User: I want to learn what makes a small binder suit one target, a ubiquitin-like domain-containing protein from Actinomycetes. Its sequence is MRVYLFGCASDDFLARVVVTPSERTVAQLAQQLVAWGLAPERGGSLSVRNEAGDLLDLDSTVSAAGLSNGDVFTVERG
The starting design is a 74-residue minibinder: NAFYKQVRKILKLIFNYIAKNSDDPLKGEIKTIKEIIKALREEKKSASPEVAKILQSVIRELENLLKQLEELAQ

Computed backbone of the complex, before any changes:
């Protein structure tokens, strides 16, 4: 099953649409934004938050993290 | 900020429409998105300059979405 999400960097106002199989991990989702140049390639560890600001487990799948169609996630480095 | 909130709002409606109206898993999604892009391009022709900018941003994101879906289809 595919999920349509909005992904953005923590310092950013522009979100990009991301489609992902729901069984991909949150880490893979974050790495996709890095590959697009929308999140920093270098710096500290990657973190992903949902719209409420909750830190998501990088090892969880998109579905297990509770991300559904139209949800926003933010990628940042510490 | 208000501009991007409106773009996201429209895209959310489109995502719900795709989920509701696509019977074929991947090919159905691609076909539906192409039809939506075509309709949005027609709406853009008669839109005010401000609305046309919003529609162009929505179209641009849908075109990027098509590229992602076509890669998944391989």
How does it sit?

Reply: Everything here about structure or binding is computed, and none of it has been measured. In the model, three binder helices cover a mostly greasy patch of the target. From helix 1, Tyr4 rests on target Leu14, while Arg8, Leu11, Lys12 and Phe15 gather around target Phe6, with Phe15 also touching target Tyr4 and Val17. At the start of helix 2, Leu26 lies against target Arg2, and Glu29 forms a salt bridge with that arginine and a hydrogen bond to target Tyr4. On helix 3, Glu61 pairs with target Arg16, Leu65 and Leu69 cover target valines, Gln68 hydrogen-bonds to the target's backbone, and Leu72 meets target Pro21.

User: I'll call the best design so far the parent. The first step makes two substitutions in it, lysine 12 to histidine and glutamine 68 to leucine. Does this variant show enhanced predicted affinity over the parent?

Reply: No, it is predicted to be greatly diminished, so the parent stays. In the parent, Lys12 lies against target Phe6 and Gly70. The Gln68 side chain hydrogen-bonds to the backbone of target Val17 and Val19 and touches Val19 and Trp36. With both changes, the model finds no placement it trusts. Leucine cannot make those hydrogen bonds, which may matter, but the histidine's share is unknown.

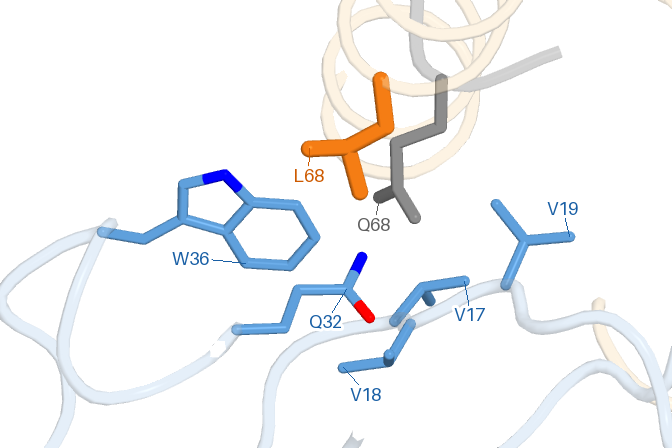
Glutamine 68 to leucine, with the old side chain in gray, the new one in orange and target residues, including Val17, Val19 and Trp36, in blue. Here and below, any dashes link polar atoms that lie close in one sampled model; a bond that most other predictions lack is treated as absent in the text.

User: The next step pairs phenylalanine 15 to threonine with leucine 69 to arginine. Which describes it better, a stronger predicted binder than the parent or a weaker one?

Reply: A much weaker one, by prediction, and the parent is kept. Phe15 fills the space by target Tyr4, Phe6 and Val17, and Leu69 covers target Val19. The variant has no reliable modelled pose. Both substitutions put a more polar side chain on a greasy surface, a likely reason for the loss, though the two effects can't be separated.

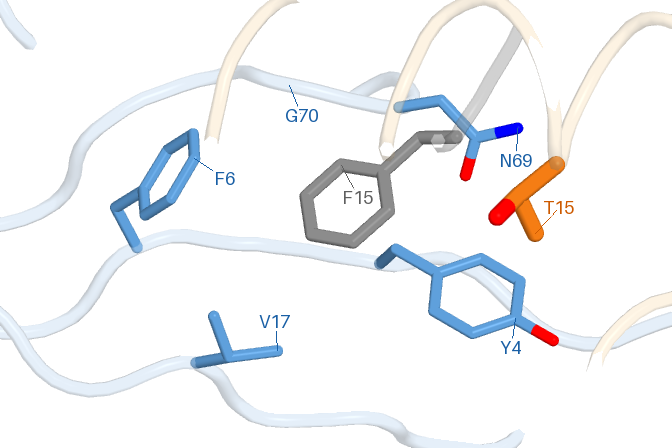
Phenylalanine 15 to threonine, laid onto the earlier pose, near target Tyr4, Phe6 and Val17.

User: Now glutamate 29 to aspartate, together with leucine 65 to glutamine. Does that compromise recognition of the target?

Reply: Yes, predicted recognition is badly compromised, and the parent is unchanged. Glu29 holds target Arg2 by a salt bridge and target Tyr4 by a hydrogen bond, while Leu65 nestles among target Tyr4, Val17 and Val19. Neither set of contacts can be placed with confidence afterwards. Aspartate keeps the charge on a shorter side chain, and glutamine brings polarity to a greasy spot; either could contribute.

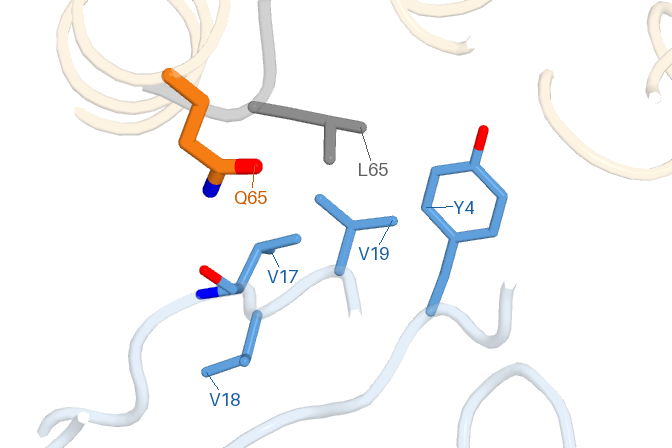
Leucine 65 to glutamine, laid onto the earlier pose, near target Tyr4, Val17 and Val19.

User: Arginine 8 to isoleucine comes alone. Tell me what it does to predicted affinity for the target.

Reply: It leaves it about unchanged, so the parent is retained. Arg8 rests on target Phe6, and so does Ile8. The charge at this position seems to add little, since a greasy side chain serves equally well in the prediction.

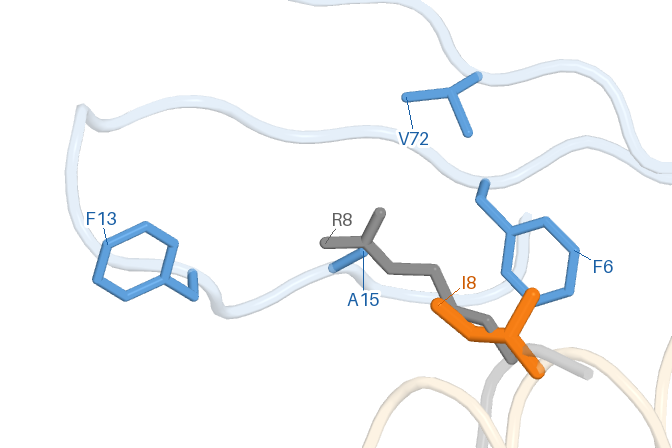
Arginine 8 to isoleucine, beside target Phe6.

User: The next step combines glutamate 29 to methionine and glutamate 61 to alanine. Give a verdict on the predicted binding: tighter, looser or the same?

Reply: Much looser, and the parent stands. Glu29 has its salt bridge to target Arg2 and hydrogen bond to target Tyr4. Glu61 has a salt bridge with target Arg16 and a side-chain hydrogen bond to the backbone of target Val17. The variant gives no dependable pose. Neither methionine nor alanine has a polar side chain to replace those bonds, which probably hurts, but the step doesn't say which loss weighs more.

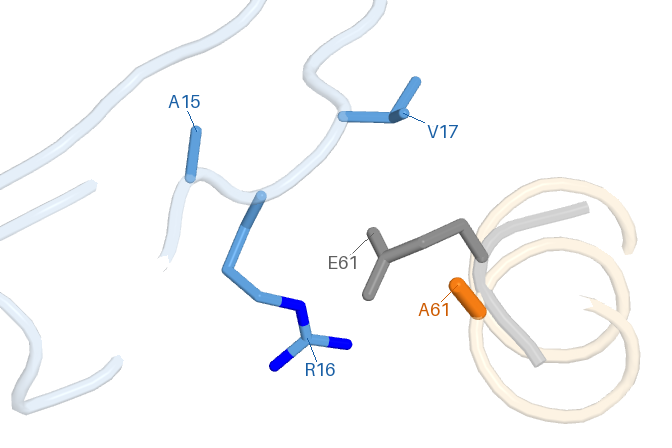
Glutamate 61 to alanine, laid onto the earlier pose, near target Arg16 and Val17.

User: Isoleucine 18 to glutamate is next, on its own. Does it show enhanced predicted affinity over the parent?

Reply: No, sharply diminished, and the parent carries on. Ile18 makes only slight contact with target Tyr4, and once it is glutamate the model can't settle the complex. So small a contact doesn't explain so large a loss. A charge replacing a greasy side chain may be unwelcome here, but that is only an inference.

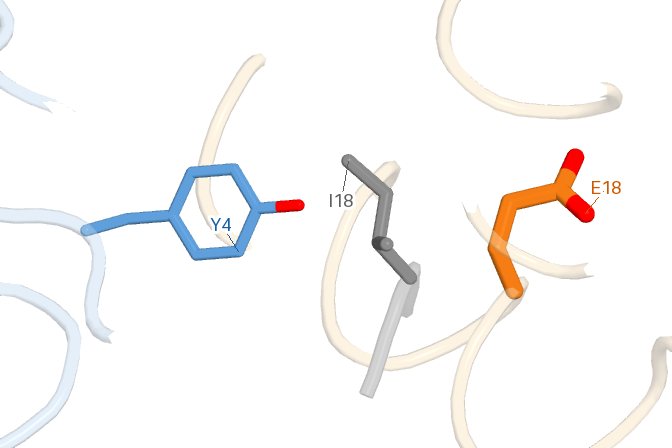
Isoleucine 18 to glutamate, near target Tyr4.

User: Then glutamine 68 to methionine with leucine 69 to arginine. Is this a stronger predicted binder than the parent, or a weaker one?

Reply: Far weaker in the predictions; the parent is not replaced. Gln68 loses its partners on the backbone of target Val17 and Val19, and Leu69 its place on target Val19, with no trustworthy pose in return. Methionine is long enough to cover a surface but can't stand in for the amide's hydrogen bonds. Arginine 69 may do harm too.

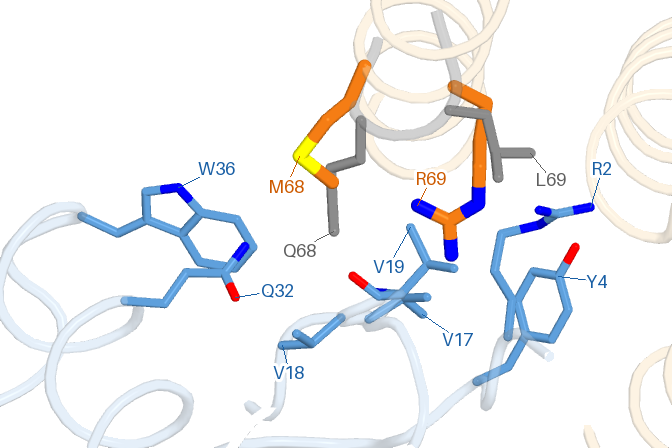
Glutamine 68 to methionine and leucine 69 to arginine, laid onto the earlier pose, near target Val17, Val19 and Trp36.

User: What about phenylalanine 15 to histidine plus glutamine 68 to glutamate? Does that compromise recognition?

Reply: Yes, severely, as modelled, and the parent remains. Phe15's contacts with target Tyr4, Phe6 and Val17 and Gln68's with target Val17, Val19 and Trp36 all lack a confident replacement. Histidine is aromatic but more polar than phenylalanine, and glutamate swaps a neutral amide for a negative charge. Either may be at fault.

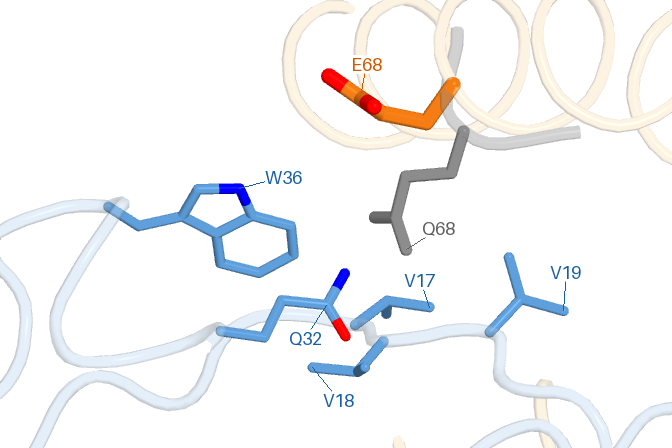
Glutamine 68 to glutamate, laid onto the earlier pose, near target Val17, Val19 and Trp36.

User: Leucine 11 to isoleucine and glutamine 68 to glycine come next. Tell me what they do to predicted affinity.

Reply: They lower it greatly, leaving the parent in place. Leu11 sits on target Phe6, and Gln68 makes its usual backbone hydrogen bonds. The new pair yields no firm pose. Glycine has no side chain to form those bonds, whereas isoleucine is as greasy as leucine, so the glycine is the likelier culprit, though not a proven one.

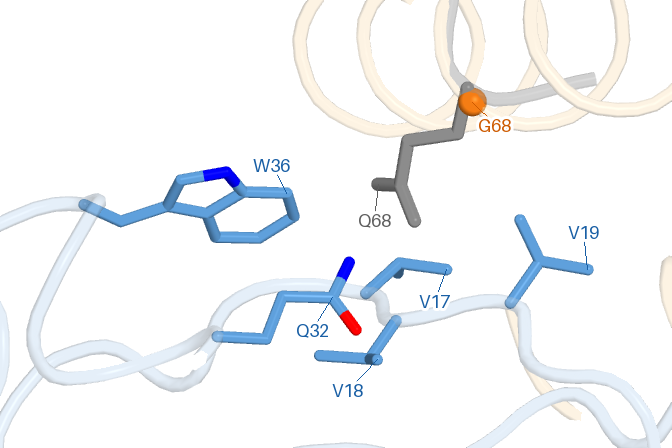
Glutamine 68 to glycine, near target Val17, Val19 and Trp36.

User: Here is glutamate 29 to methionine again, now with glutamate 61 to leucine. Tighter, looser or the same, by prediction?

Reply: Much looser, so the parent holds. The same bonds are at stake: Glu29 with target Arg2 and Tyr4, Glu61 with target Arg16 and the backbone of Val17. No pose can be relied on. Leucine is bulkier than alanine but equally unable to hydrogen-bond, so greasy bulk at 61 doesn't appear to rescue this combination.

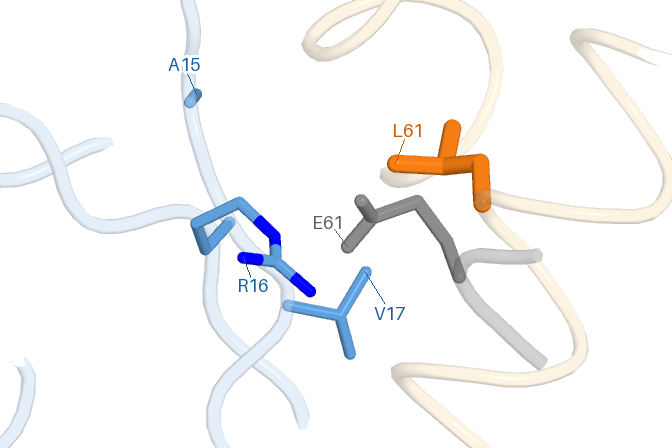
Glutamate 61 to leucine, laid onto the earlier pose, near target Arg16 and Val17.

User: Next, leucine 26 to isoleucine alone. Is predicted affinity enhanced over the parent?

Reply: Yes, enhanced, and this variant becomes the new parent. Leu26 touches target Arg2, and Ile26 does the same. The two side chains are equally greasy and differ only in shape, so the listed contacts don't explain the gain.

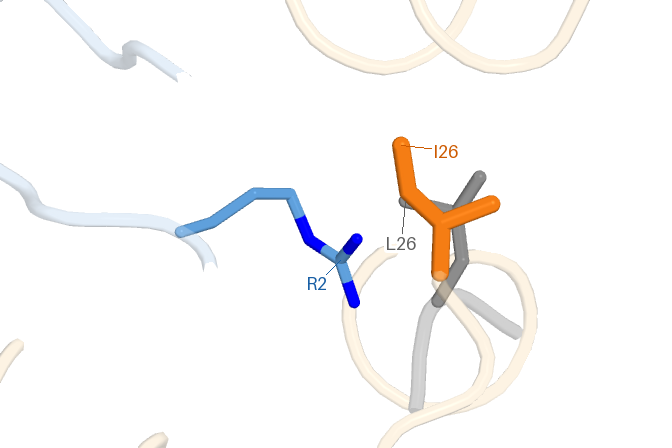
Leucine 26 to isoleucine, against target Arg2.

User: On that parent, phenylalanine 15 to isoleucine is joined by glutamate 61 to glutamine. A stronger predicted binder, or a weaker one?

Reply: A stronger one, and both substitutions are carried forward. Ile15 keeps Phe15's contacts with target Tyr4, Phe6 and Val17, giving up only Gly70. Gln61 loses the salt bridge with target Arg16 but still touches it, and its side chain hydrogen-bonds to the backbone of target Ala15 and Val17. Leu11 also reaches target Val17. A greasy side chain at 15 and a hydrogen-bonding one at 61 seem to suffice, without a ring or a charge. Which substitution brings the gain is unresolved.

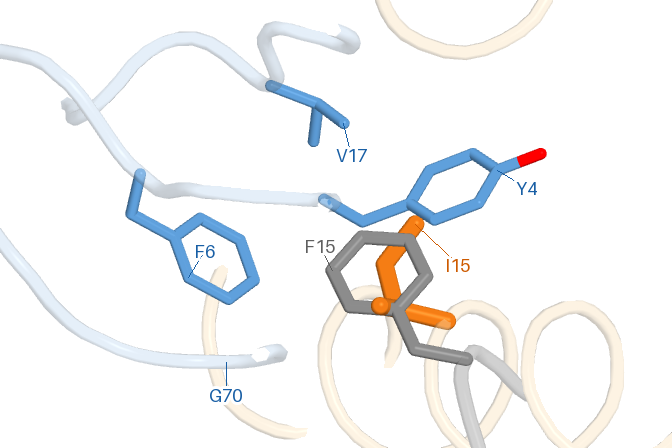
Phenylalanine 15 to isoleucine, near target Tyr4, Phe6, Val17 and Gly70.

User: The next step is tyrosine 4 to arginine with isoleucine 33 to valine. Does it compromise recognition?

Reply: No, predicted recognition improves, and the pair joins the parent. Tyr4 lies on target Phe13 and Leu14. Arg4 keeps both, adds contact with target Asp12 and hydrogen-bonds through its side chain to that residue's backbone. A positive charge beside an acidic residue is a plausible benefit. Residue 33 has no steady target contact before or after, so its part, if any, is unclear.

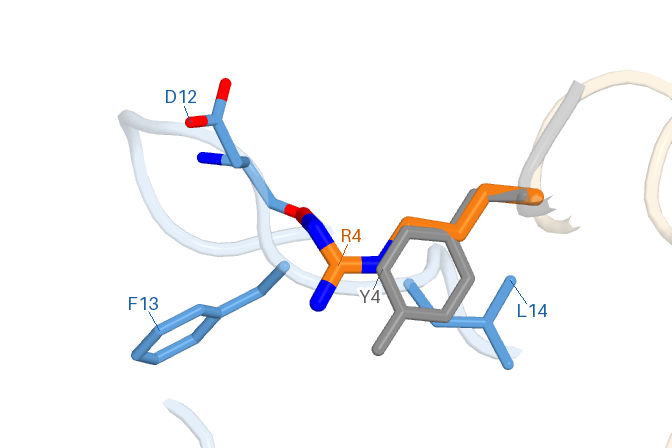
Tyrosine 4 to arginine, near target Asp12, Phe13 and Leu14.

User: With those in place, tell me what alanine 19 to valine does to predicted affinity.

Reply: It leaves it about the same, and the parent is kept. Ala19 touches target Asn69; Val19 touches target Tyr4 instead. Elsewhere, the binder's Glu29 no longer rests against target Arg2. The contact gained and those lost may roughly cancel.

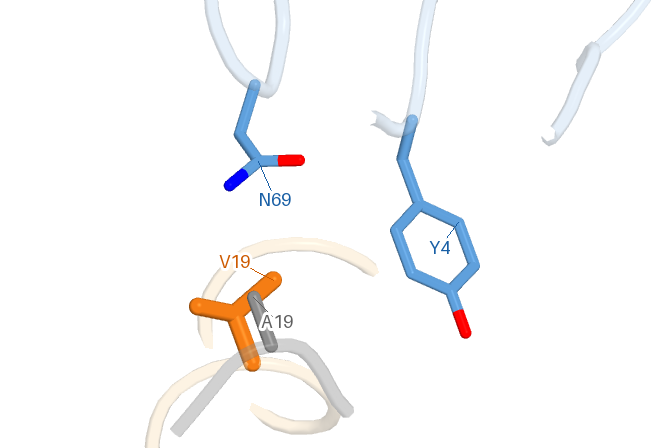
Alanine 19 to valine, near target Tyr4 and Asn69.

User: Now the same alanine 19 to valine, with valine 7 to phenylalanine added. Tighter, looser or the same?

Reply: Looser, by prediction, though not drastically, so the parent stays. Phe7 gains a firmer hold on target Leu14, where Val7 had almost none. Yet binder Ile18 loses target Tyr4, and Glu29 again loses its packing against target Arg2. Since valine 19 alone was about level, the drop comes with phenylalanine 7, at least in this pairing. Its larger side chain may disturb its neighbors.

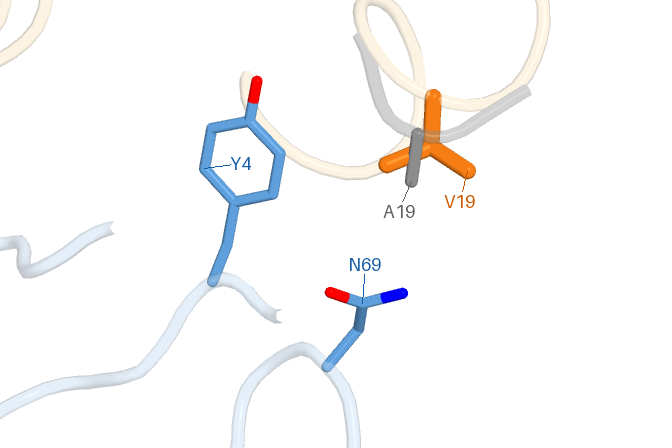
Alanine 19 to valine, in the variant that also carries phenylalanine 7, near target Tyr4 and Asn69.

User: Isoleucine 18 to glutamate returns, alone, on the current parent. Does it enhance predicted affinity this time?

Reply: No, it is again strongly diminished, and the parent is unchanged. Ile18 now rests on target Tyr4, and Glu18 has no steady contact. Arg4 loses target Phe13 and Leu14, and Lys12 loses target Phe6. Some contacts appear: Val7 on target Phe6, Ile15 on Asn69, and an Arg8 hydrogen bond to the backbone of Gly70. They evidently don't compensate. As before, a charge seems a poor substitute for a greasy side chain here.

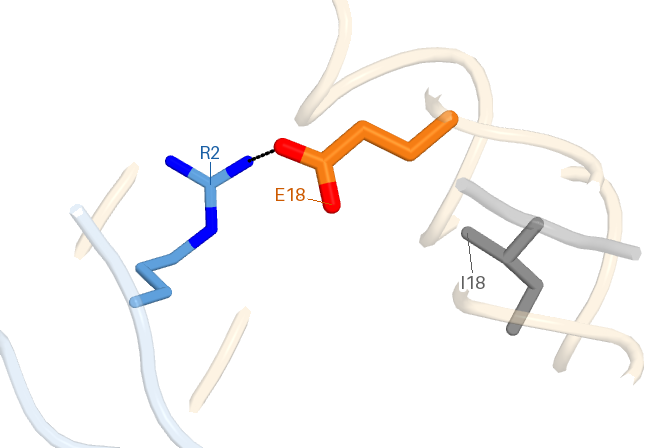
Isoleucine 18 to glutamate, with the old binder laid onto the new pose, near target Arg2.

User: So which design ends up best?

Reply: The parent from the arginine 4 step, predicted to bind far better than the start. It carries arginine 4, isoleucine 15, isoleucine 26, valine 33 and glutamine 61. Its sequence is NAFRKQVRKILKLIINYIAKNSDDPIKGEIKTVKEIIKALREEKKSASPEVAKILQSVIRQLENLLKQLEELAQ

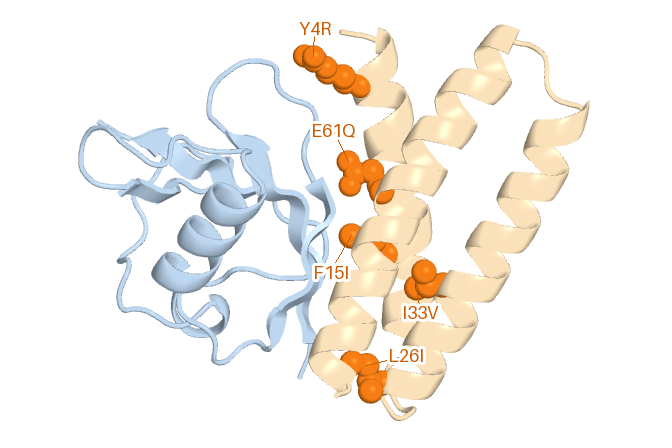
The whole final complex, with the target in pale blue, the binder in pale orange and the side chains that differ from the start as orange spheres.

User: What does this target want from a binder?

Reply: The predictions favor a greasy core edged with well-chosen polar groups. Binder positions 11, 15, 65, 69 and 72 cover target Tyr4, Phe6, Val17, Val19 and Pro21, and call for greasy side chains. At 15, isoleucine does well, while threonine and histidine appear only in failing pairs. Position 18 should stay greasy too: glutamate there fails alone, twice. Polar replacements at 65 and 69 are best avoided, though they were never tested alone.

Around that core, keep glutamine at 68 for the target's backbone; leucine, methionine, glutamate and glycine all coincide with large predicted losses, always alongside another substitution. At 61, favor a side chain that can hydrogen-bond, such as glutamine, over alanine or leucine. Keep glutamate at 29 to face target Arg2, since aspartate and methionine appear only in losing pairs. Arginine at 4 suits the edge near target Asp12, and isoleucine at 26 is favored for reasons the contacts don't show. Position 8 tolerates either arginine or isoleucine, and 19 accepts alanine or valine, but phenylalanine at 7 is better avoided, at least beside valine 19.